# Designing an antibody Fv against a pentatricopeptide repeat protein

The target is pentatricopeptide repeat-containing protein At3g16010-like, from lamiids, possibly a single domain of it.

Target sequence: MILMLGKSSNIEMAEQLFGEIEKEVLWPDTRTYTAVIGAYFRVKMIEKAMESYESMKGSGCVPDKLTFRILIKNLQKAGEKELIATVKKDCLSYIEYPEKFLEEVEKTYPKRRLLNVV

Starting Fv (chains H: and L:, each numbered sequentially; unprefixed residues are the target's): VH: EVQLVESGAEVKKPGASVKVSCKASGYTFTSYILHWVRQAPGQRLEWMGWINIHLNLQKYSQKFQDRVTITRDTSASTAYMELSSLRSEDTAIYYCARLEVKLKKGKKGQLAIFLAYWGQGTLVTVSS VL: QSALTQPASVSGSPGQSITISCTGTSSDVGKLPDVSWFQQHPGKAPKLMLYDVSQRASGVSSRFSGSKSGNTASLTISGLQAEDEADYYCSSLGSGMRFVFGGGTKLTVL

Here is the predicted structure of the unmutated complex.
Amino acid sequence: MILMLGKSSNIEMAEQLFGEIEKEVLWPDTRTYTAVIGAYFRVKMIEKAMESYESMKGSGCVPDKLTFRILIKNLQKAGEKELIATVKKDCLSYIEYPEKFLEEVEKTYPKRRLLNVV
Amino acid sequence: EVQLVESGAEVKKPGASVKVSCKASGYTFTSYILHWVRQAPGQRLEWMGWINIHLNLQKYSQKFQDRVTITRDTSASTAYMELSSLRSEDTAIYYCARLEVKLKKGKKGQLAIFLAYWGQGTLVTVSS
Amino acid sequence: QSALTQPASVSGSPGQSITISCTGTSSDVGKLPDVSWFQQHPGKAPKLMLYDVSQRASGVSSRFSGSKSGNTASLTISGLQAEDEADYYCSSLGSGMRFVFGGGTKLTVL
Repeated sequence: MILMLGKSSNIEMAEQLFGEIEKEVLWPDTRTYTAVIGAYFRVKMIEKAMESYESMKGSGCVPDKLTFRILIKNLQKAGEKELIATVKKDCLSYIEYPEKFLEEVEKTYPKRRLLNVV
Repeated sequence: EVQLVESGAEVKKPGASVKVSCKASGYTFTSYILHWVRQAPGQRLEWMGWINIHLNLQKYSQKFQDRVTITRDTSASTAYMELSSLRSEDTAIYYCARLEVKLKKGKKGQLAIFLAYWGQGTLVTVSS
Repeated sequence: QSALTQPASVSGSPGQSITISCTGTSSDVGKLPDVSWFQQHPGKAPKLMLYDVSQRASGVSSRFSGSKSGNTASLTISGLQAEDEADYYCSSLGSGMRFVFGGGTKLTVL
């Protein structure tokens, strides 16, 4: 339910559903936060996406590879160079082999075209 | 400097409700979970519930879930705890406390989670 | 029933070392996840002393140390001083981010 509402333009309703859904299956966890972050990016609400990311960390939910992939790709689309640098720095603390991971995230777009020689 | 400043002491009659406020400063209010903990005279600390400020989601202790409501006003950086149907046994000091999350040394993504910052406490006295 | 058990009181003389125990007895917190210790002087809010078993909170003296073995965590205070006289509470983090507190231990410095 929450994920589907986040794909619409009714982000305010999605936030209210988080506050009103006490008996649903999901307490806020890494998957919940990652979905909320993605939803805010889909409606171009970058500030809210980053607020969700900070709340994720302050709530004891560990960002994972999917979380960082969503953050980095969407911040790149938005041209948010300073936020990208901050998020990449965080990868050093959360991701095993962060340099390899960041290289893999880059391959999905421009690096893949640059490496056409193989 | 992180600070949590609670509202002043209250005297209530049985059957009434009380609403304690907790005003936060020195940090981004929406980034952290706030907990409510009470302590009756001579008794242990007792967890009442928490609020995820950003998501406006709450969890309550089973003991209090029928009588407690935790809310927040993000524009005022303030959380509230309301306890209804008061009895003399509800006479206690009510604390708000902020969750802290730190990365552990060594293994990546491992967290230490604890209540780092506390309000000064609000004495609620319920007398007949 | 209490999920975390502490002795009701302990005492020691200035300069001595004392240890306060905290034993988990429930399925939720019996392994003592995220153990913290709080000091509380009369009329004051709890003050965090240790978190994650043995990590000192900012500004806390190295005389305070912590350990955990099995279902029991310990707070050790070396070089006892008069101002150490207070109530001490352990806590553990249960499922759903629920904090559980021990019954408290009154430390008397004789």

All structures and binding effects described here are computed predictions rather than measurements.

## 1. H:L55D and H:L111F

Problem: In the starting design, our first incumbent, H:Leu55 in CDR-H2 rests against Phe18, Pro28 and Tyr33, while H:Leu111 in CDR-H3 covers Gly60 and Val62. What happens when they become aspartate and phenylalanine, respectively?

Solution: The pair is predicted to impair binding severely, and the mutant cannot be placed reliably on the target. Burying a charge among nonpolar rings is probably costly, and phenylalanine may crowd its site, but the two effects cannot be separated.

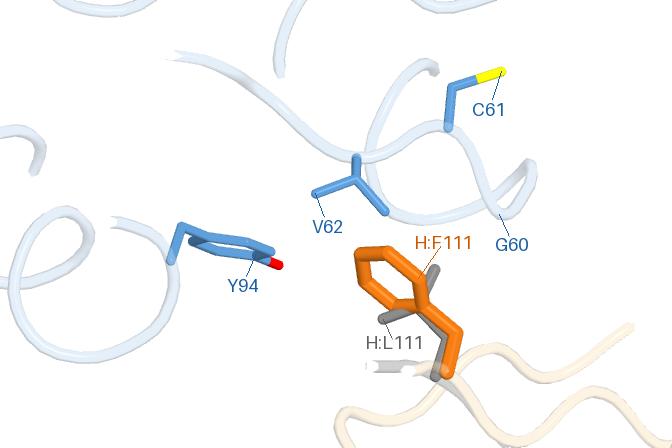
H:L111F overlaid on the incumbent's pose near Gly60, Cys61, Val62 and Tyr94, with the old side chain gray, the new one orange and target residues blue. In every panel, a dashed line is a polar contact in that particular model; a bond that most other predictions lack is treated as absent in the text.

## 2. H:L57T

Problem: H:Leu57 in CDR-H2 lies against Pro28 in a target loop. How does the smaller, more polar threonine fare?

Solution: Threonine is predicted to impair binding greatly, leaving no dependable model of the complex. Its short side chain may fail to cover the proline ring as leucine does.

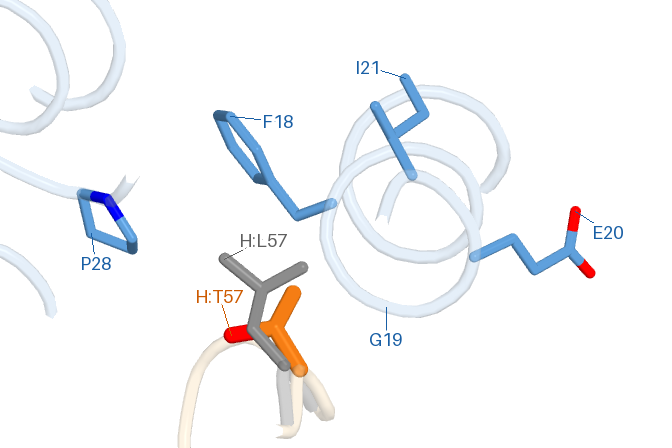
H:L57T overlaid on the incumbent's pose, with Phe18, Ile21 and Pro28.

## 3. H:L55Q

Problem: H:Leu55 touches Phe18, Pro28 and Tyr33. What does an uncharged glutamine do here, with nothing else altered?

Solution: This mutation alone is predicted to impair binding sharply, and the mutant's position on the target becomes uncertain. The likely cost is placing a polar amide, which needs hydrogen-bond partners, against a largely hydrophobic patch.

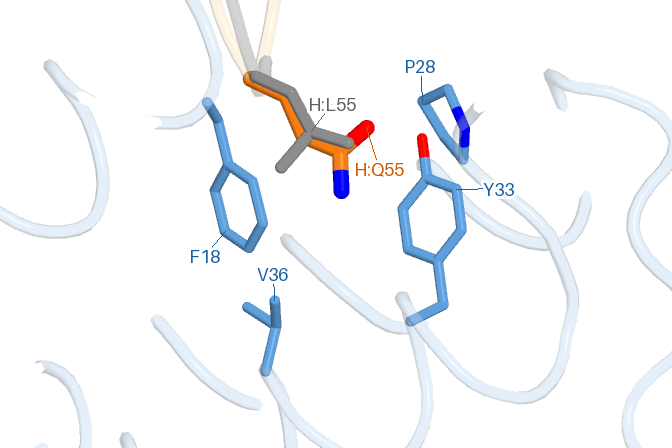
H:L55Q overlaid on the incumbent's pose, with Phe18, Pro28, Tyr33 and Val36.

## 4. H:L55M and H:K108W

Problem: Methionine replaces H:Leu55 on the same patch. Tryptophan replaces H:Lys108 in CDR-H3, which hydrogen-bonds to the Leu92 backbone and leans on Ser93. How do these hydrophobic substitutions perform together?

Solution: Together they are predicted to impair binding heavily, and no trustworthy pose emerges. Tryptophan lacks lysine's flexible reach and amino group, while methionine may fit less snugly than branched leucine. Either or both could be responsible.

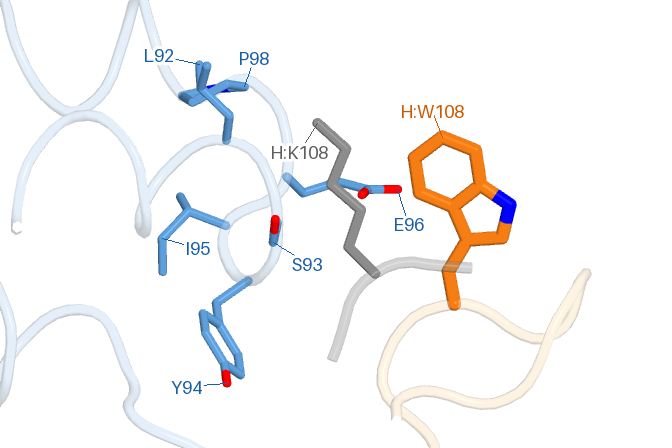
H:K108W overlaid on the incumbent's pose, with Leu92, Ser93, Tyr94, Ile95 and Glu96.

## 5. H:H54S

Problem: H:His54 in CDR-H2 sits against the helical residues Glu51, Ser52 and Ser55, and hydrogen-bonds to Ser52. What follows from exchanging it for serine?

Solution: The exchange is predicted to impair binding drastically, with no reliable bound arrangement. Serine can form hydrogen bonds, but it is probably too small to replace the ring's contact with the helix.

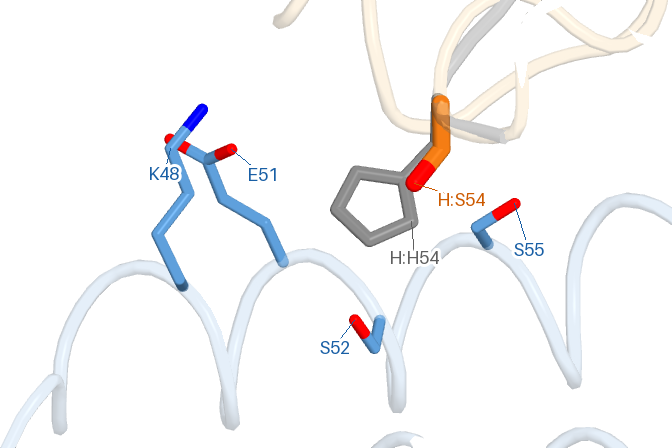
H:H54S with target residues Lys48, Glu51, Ser52 and Ser55.

## 6. H:L103F

Problem: H:Leu103 in CDR-H3 contacts Tyr94. What is the effect of offering that tyrosine a phenylalanine instead?

Solution: Phenylalanine is predicted to impair binding severely, and the complex is no longer modelled with confidence. Aromatic rings pair well only when geometry allows, and this rigid ring may not fit beside Tyr94.

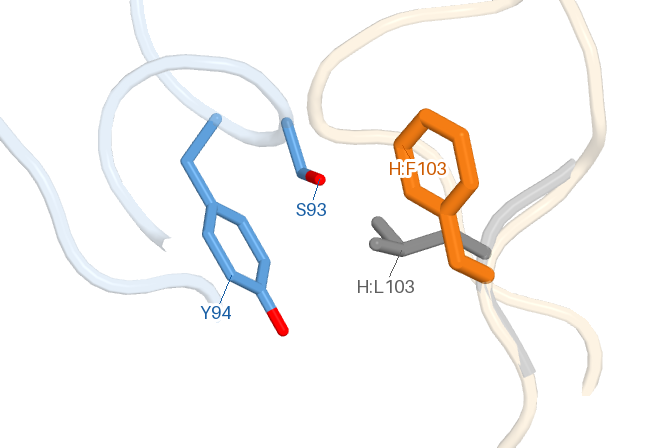
H:L103F with target residues Ser93 and Tyr94.

## 7. H:L103K

Problem: The same H:Leu103, resting on Tyr94, now becomes a long, positively charged lysine. How does the design respond?

Solution: Lysine is predicted to improve binding, so this mutant becomes the incumbent. H:Lys103 keeps the Tyr94 contact and also touches and hydrogen-bonds to Ser93, although the backbone hydrogen bond between H:Gly109 and Ser93 disappears. Its flexible hydrocarbon stem plausibly stands in for leucine while its tip finds a polar partner.

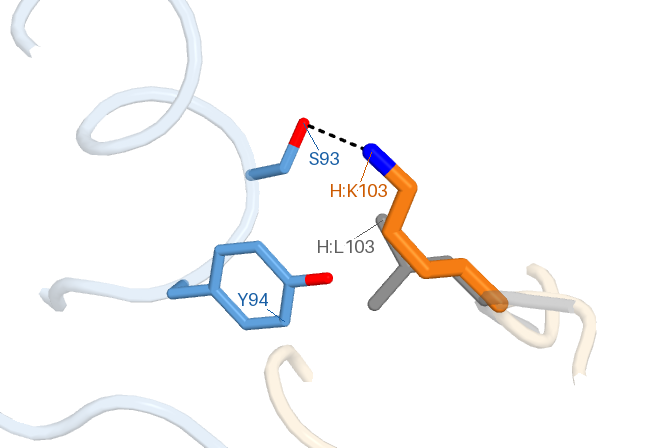
H:L103K with target residues Ser93 and Tyr94.

## 8. H:L99N and H:L111Q

Problem: In CDR-H3, H:Leu99 touches Ser59 and H:Leu111 covers Gly60 and Val62. What happens when they become the amides asparagine and glutamine?

Solution: The double mutant is predicted to impair binding greatly. H:Gln111 still meets Gly60 and Val62, but H:Asn99 leaves Ser59 and only grazes Gly58, while H:Tyr32 loses its Gly58 contact. Looser, more polar packing around this turn may explain the decline, though neither mutation is tested alone.

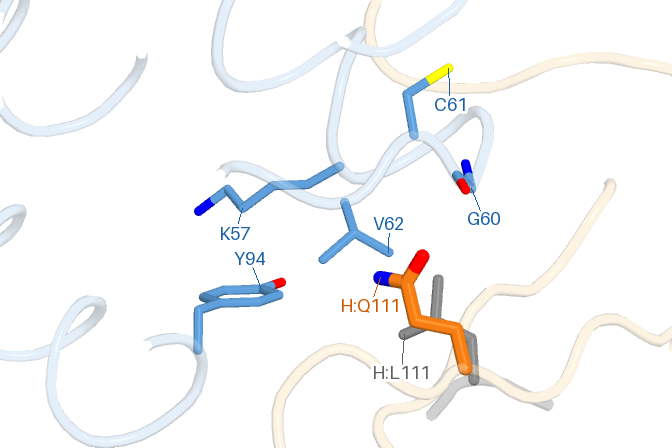
H:L111Q with target residues Lys57, Gly60, Cys61, Val62 and Tyr94.

## 9. H:I33R

Problem: H:Ile33 in CDR-H1 sits against Ser59. What does the longer, charged arginine do in its place?

Solution: Arginine is predicted to impair binding. H:Arg33 still touches Ser59, and H:Lys59 picks up a contact with Trp27, so the contacts alone do not explain the result. Confining a large charged group without an acidic partner is one possible cost.

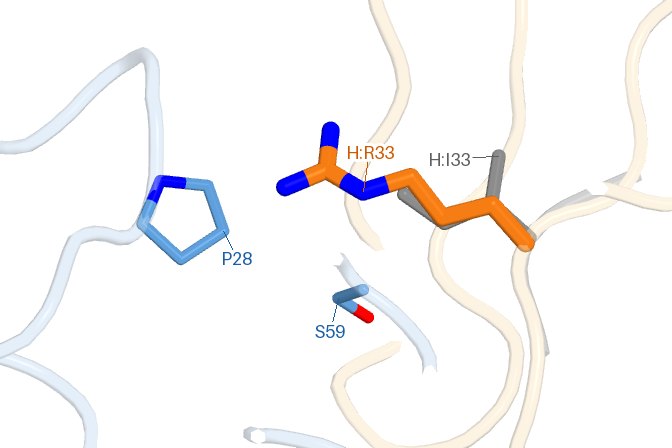
H:I33R with target residues Pro28 and Ser59.

## 10. H:L99K and H:G109E

Problem: H:Leu99 contacts Ser59, while H:Gly109, also in CDR-H3, only brushes Val62 and Ser93. How do lysine at the first position and glutamate at the second fare?

Solution: These charges are predicted to impair binding sharply, and the mutant finds no convincing placement. Lysine may be too confined beside Ser59, or losing glycine may restrict the loop's backbone. The paired test cannot tell these apart.

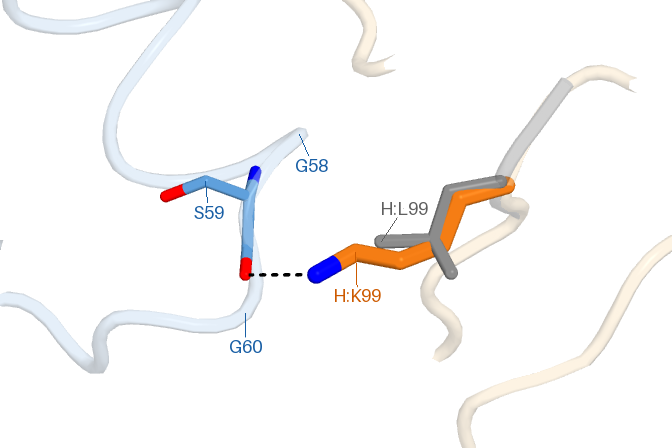
H:L99K with target residues Gly58, Ser59 and Gly60.

## 11. H:H54F

Problem: H:His54 lies on Glu51, Ser52 and Ser55, with a hydrogen bond to Ser52. What happens with phenylalanine, whose ring has no polar atoms?

Solution: Phenylalanine is predicted to improve binding and joins H:L103K in the new incumbent. H:Phe54 gives up the hydrogen bond but retains the helix contacts and reaches Tyr40. Elsewhere, H:Tyr32 leaves Gly58, H:Leu55 leaves Phe18, and H:Lys108 loses a hydrogen bond to the Ile95 backbone. Broader hydrophobic packing at position 54 apparently outweighs these losses.

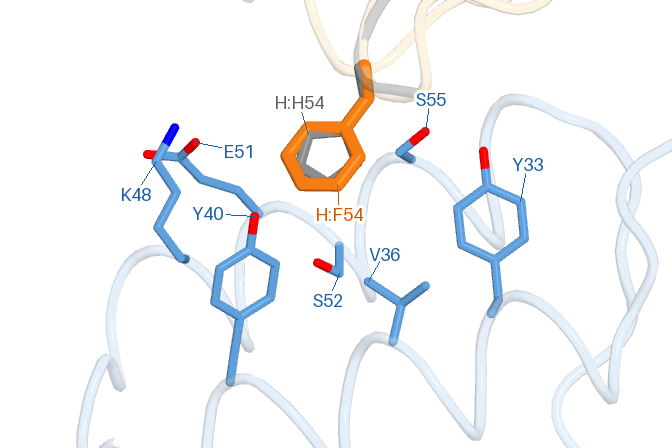
H:H54F with target residues Tyr40, Glu51, Ser52 and Ser55.

## 12. H:L111P

Problem: H:Leu111 spans Gly60 and Val62. What is the effect of proline, which is smaller and constrains the backbone?

Solution: Proline is predicted to leave binding essentially unchanged, and the incumbent stays. H:Pro111 keeps Val62 but not Gly60. H:Tyr32 regains Gly58, while H:Lys103 loses its hydrogen bond to Ser93. These shifts may roughly cancel, suggesting that leucine's full reach is dispensable here.

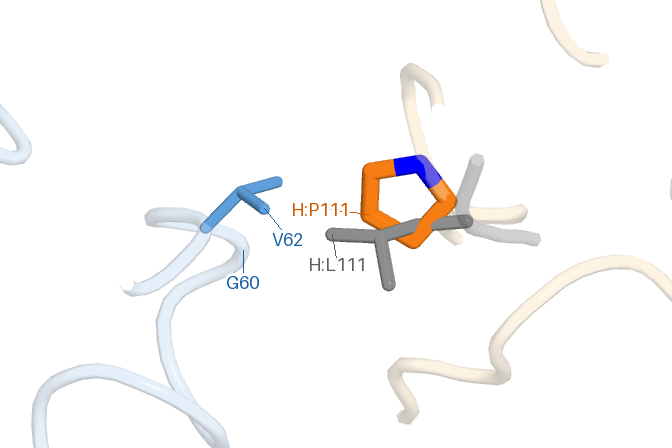
H:L111P with target residues Gly60 and Val62.

## 13. H:F54Y

Problem: H:Phe54 contacts Tyr40, Glu51, Ser52 and Ser55. What does adding a hydroxyl to its ring do?

Solution: This small addition is predicted to impair binding greatly. H:Tyr54 keeps the Glu51, Ser52 and Ser55 contacts and hydrogen-bonds to Ser52, and H:Leu55 regains Phe18, but the Tyr40 contact is lost. The hydroxyl may force the ring out of its preferred seat. Given the histidine and serine results, a well-fitting ring seems to matter more than a hydrogen bond.

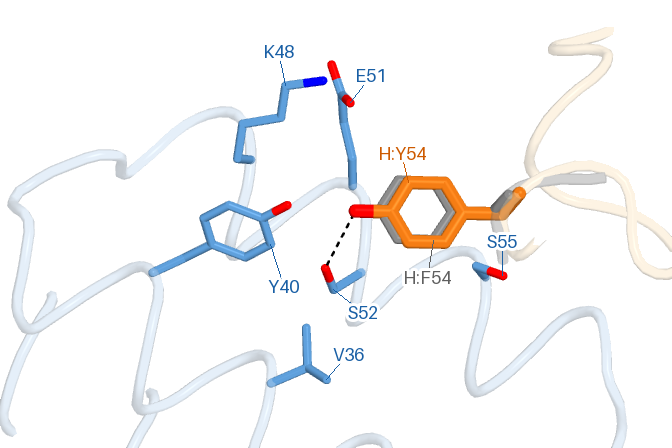
H:F54Y with target residues Val36, Tyr40, Glu51, Ser52 and Ser55.

## 14. H:I33L and H:K103L

Problem: H:Ile33, against Ser59, becomes its isomer leucine. H:Lys103, which touches Ser93 and Tyr94 and hydrogen-bonds to Ser93, returns to leucine. How does the combination fare?

Solution: The combination is predicted to improve binding and becomes the incumbent, retaining H:H54F. H:Leu33 stays on Ser59, H:Leu103 keeps Tyr94 without the Ser93 hydrogen bond, and H:Tyr32 recovers Gly58. Leucine's different branching might let CDR-H1 settle better, but neither mutation is isolated in this background. Lysine's earlier advantage at position 103 may depend on the rest of the design.

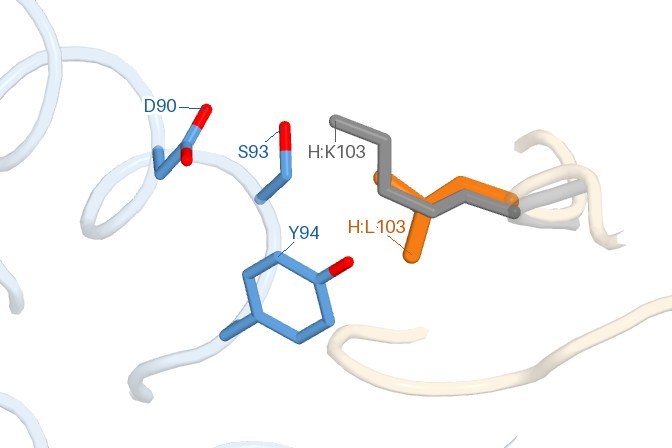
H:K103L with target residues Asp90, Ser93 and Tyr94.

## 15. H:N52Y

Problem: H:Asn52 in CDR-H2 hydrogen-bonds to the target's Tyr33. What happens when tyrosine takes its place?

Solution: Tyrosine is predicted to impair binding severely, leaving the bound geometry unresolved. Its large ring probably cannot fit where the compact amide sits, even though both can form hydrogen bonds.

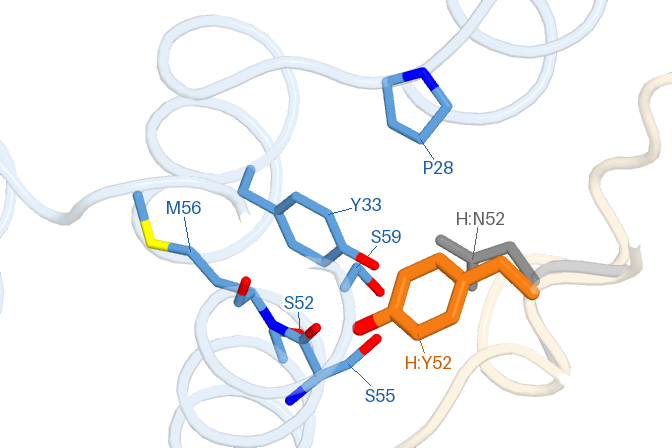
H:N52Y overlaid on the incumbent's pose, with Pro28, Tyr33, Ser55 and Ser59.

## 16. H:N52D

Problem: Aspartate closely matches the shape of H:Asn52 but is negatively charged. How does it perform opposite Tyr33?

Solution: Aspartate is predicted to impair binding, though less than tyrosine. H:Asp52 preserves the Tyr33 hydrogen bond, the H:Thr30 backbone gains one to Ser55, and H:Trp50 adds a Pro28 contact. These contacts do not account for the decline, which may reflect the cost of shielding a carboxylate from water.

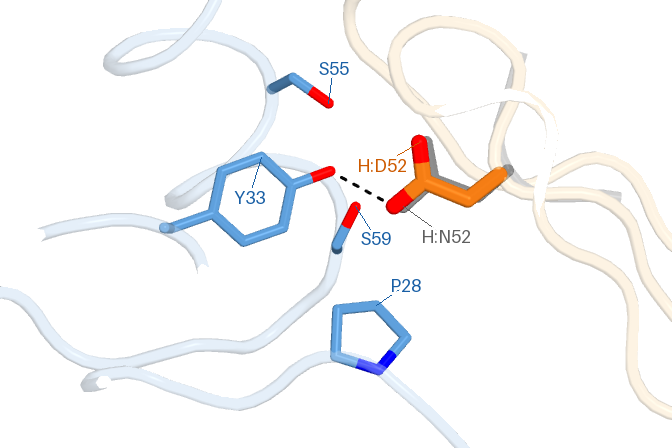
H:N52D with target residues Pro28, Tyr33, Ser55 and Ser59.

## What this target wants from a binder

The best design is mutant 14, which differs from the start by H:I33L and H:H54F. It is predicted to improve binding greatly over the start, with a confidently modelled interface.

Final Fv: VH: EVQLVESGAEVKKPGASVKVSCKASGYTFTSYLLHWVRQAPGQRLEWMGWINIFLNLQKYSQKFQDRVTITRDTSASTAYMELSSLRSEDTAIYYCARLEVKLKKGKKGQLAIFLAYWGQGTLVTVSS VL: QSALTQPASVSGSPGQSITISCTGTSSDVGKLPDVSWFQQHPGKAPKLMLYDVSQRASGVSSRFSGSKSGNTASLTISGLQAEDEADYYCSSLGSGMRFVFGGGTKLTVL

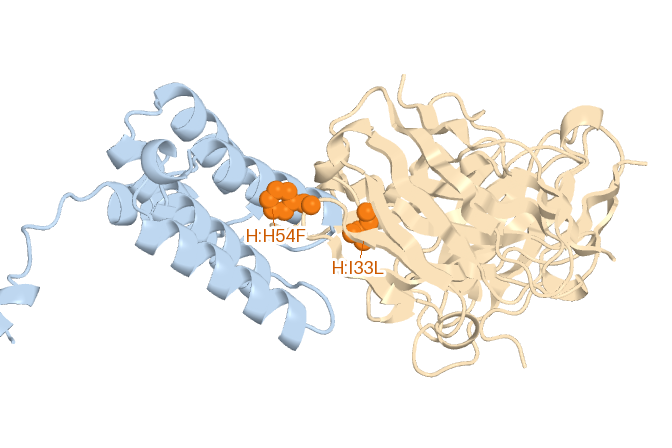
The final complex, with the target pale blue, the binder pale orange and side chains that differ from the start as orange spheres.

The heavy chain carries the modelled interface. In CDR-H2, the predictions favor a small neutral hydrogen-bonding residue, H:Asn52, facing Tyr33, and a nonpolar ring, H:Phe54, reaching Tyr40. They also favor hydrophobic H:Leu55 and H:Leu57 around Pro28. H:Trp50 and H:Lys59 contact Trp27 but remain untested.

Near Ser59, the favored design uses aliphatic H:Leu33 and H:Leu99. Position H:103 accepts leucine or lysine against Tyr94, and H:111 accepts leucine or proline against Val62. H:Lys108 and H:Gly109 hydrogen-bond to the backbones of Leu92 and Ser93, respectively. The case for keeping them and H:Leu99 rests on contacts and paired mutations only.

The predictions argue against arginine at H:33, bulk or negative charge at H:52, serine or tyrosine at H:54, polar replacements at H:55 and H:57, and phenylalanine at H:103. Overall, they favor closely fitting, mostly nonpolar side chains, with hydrogen bonds added only where that fit survives.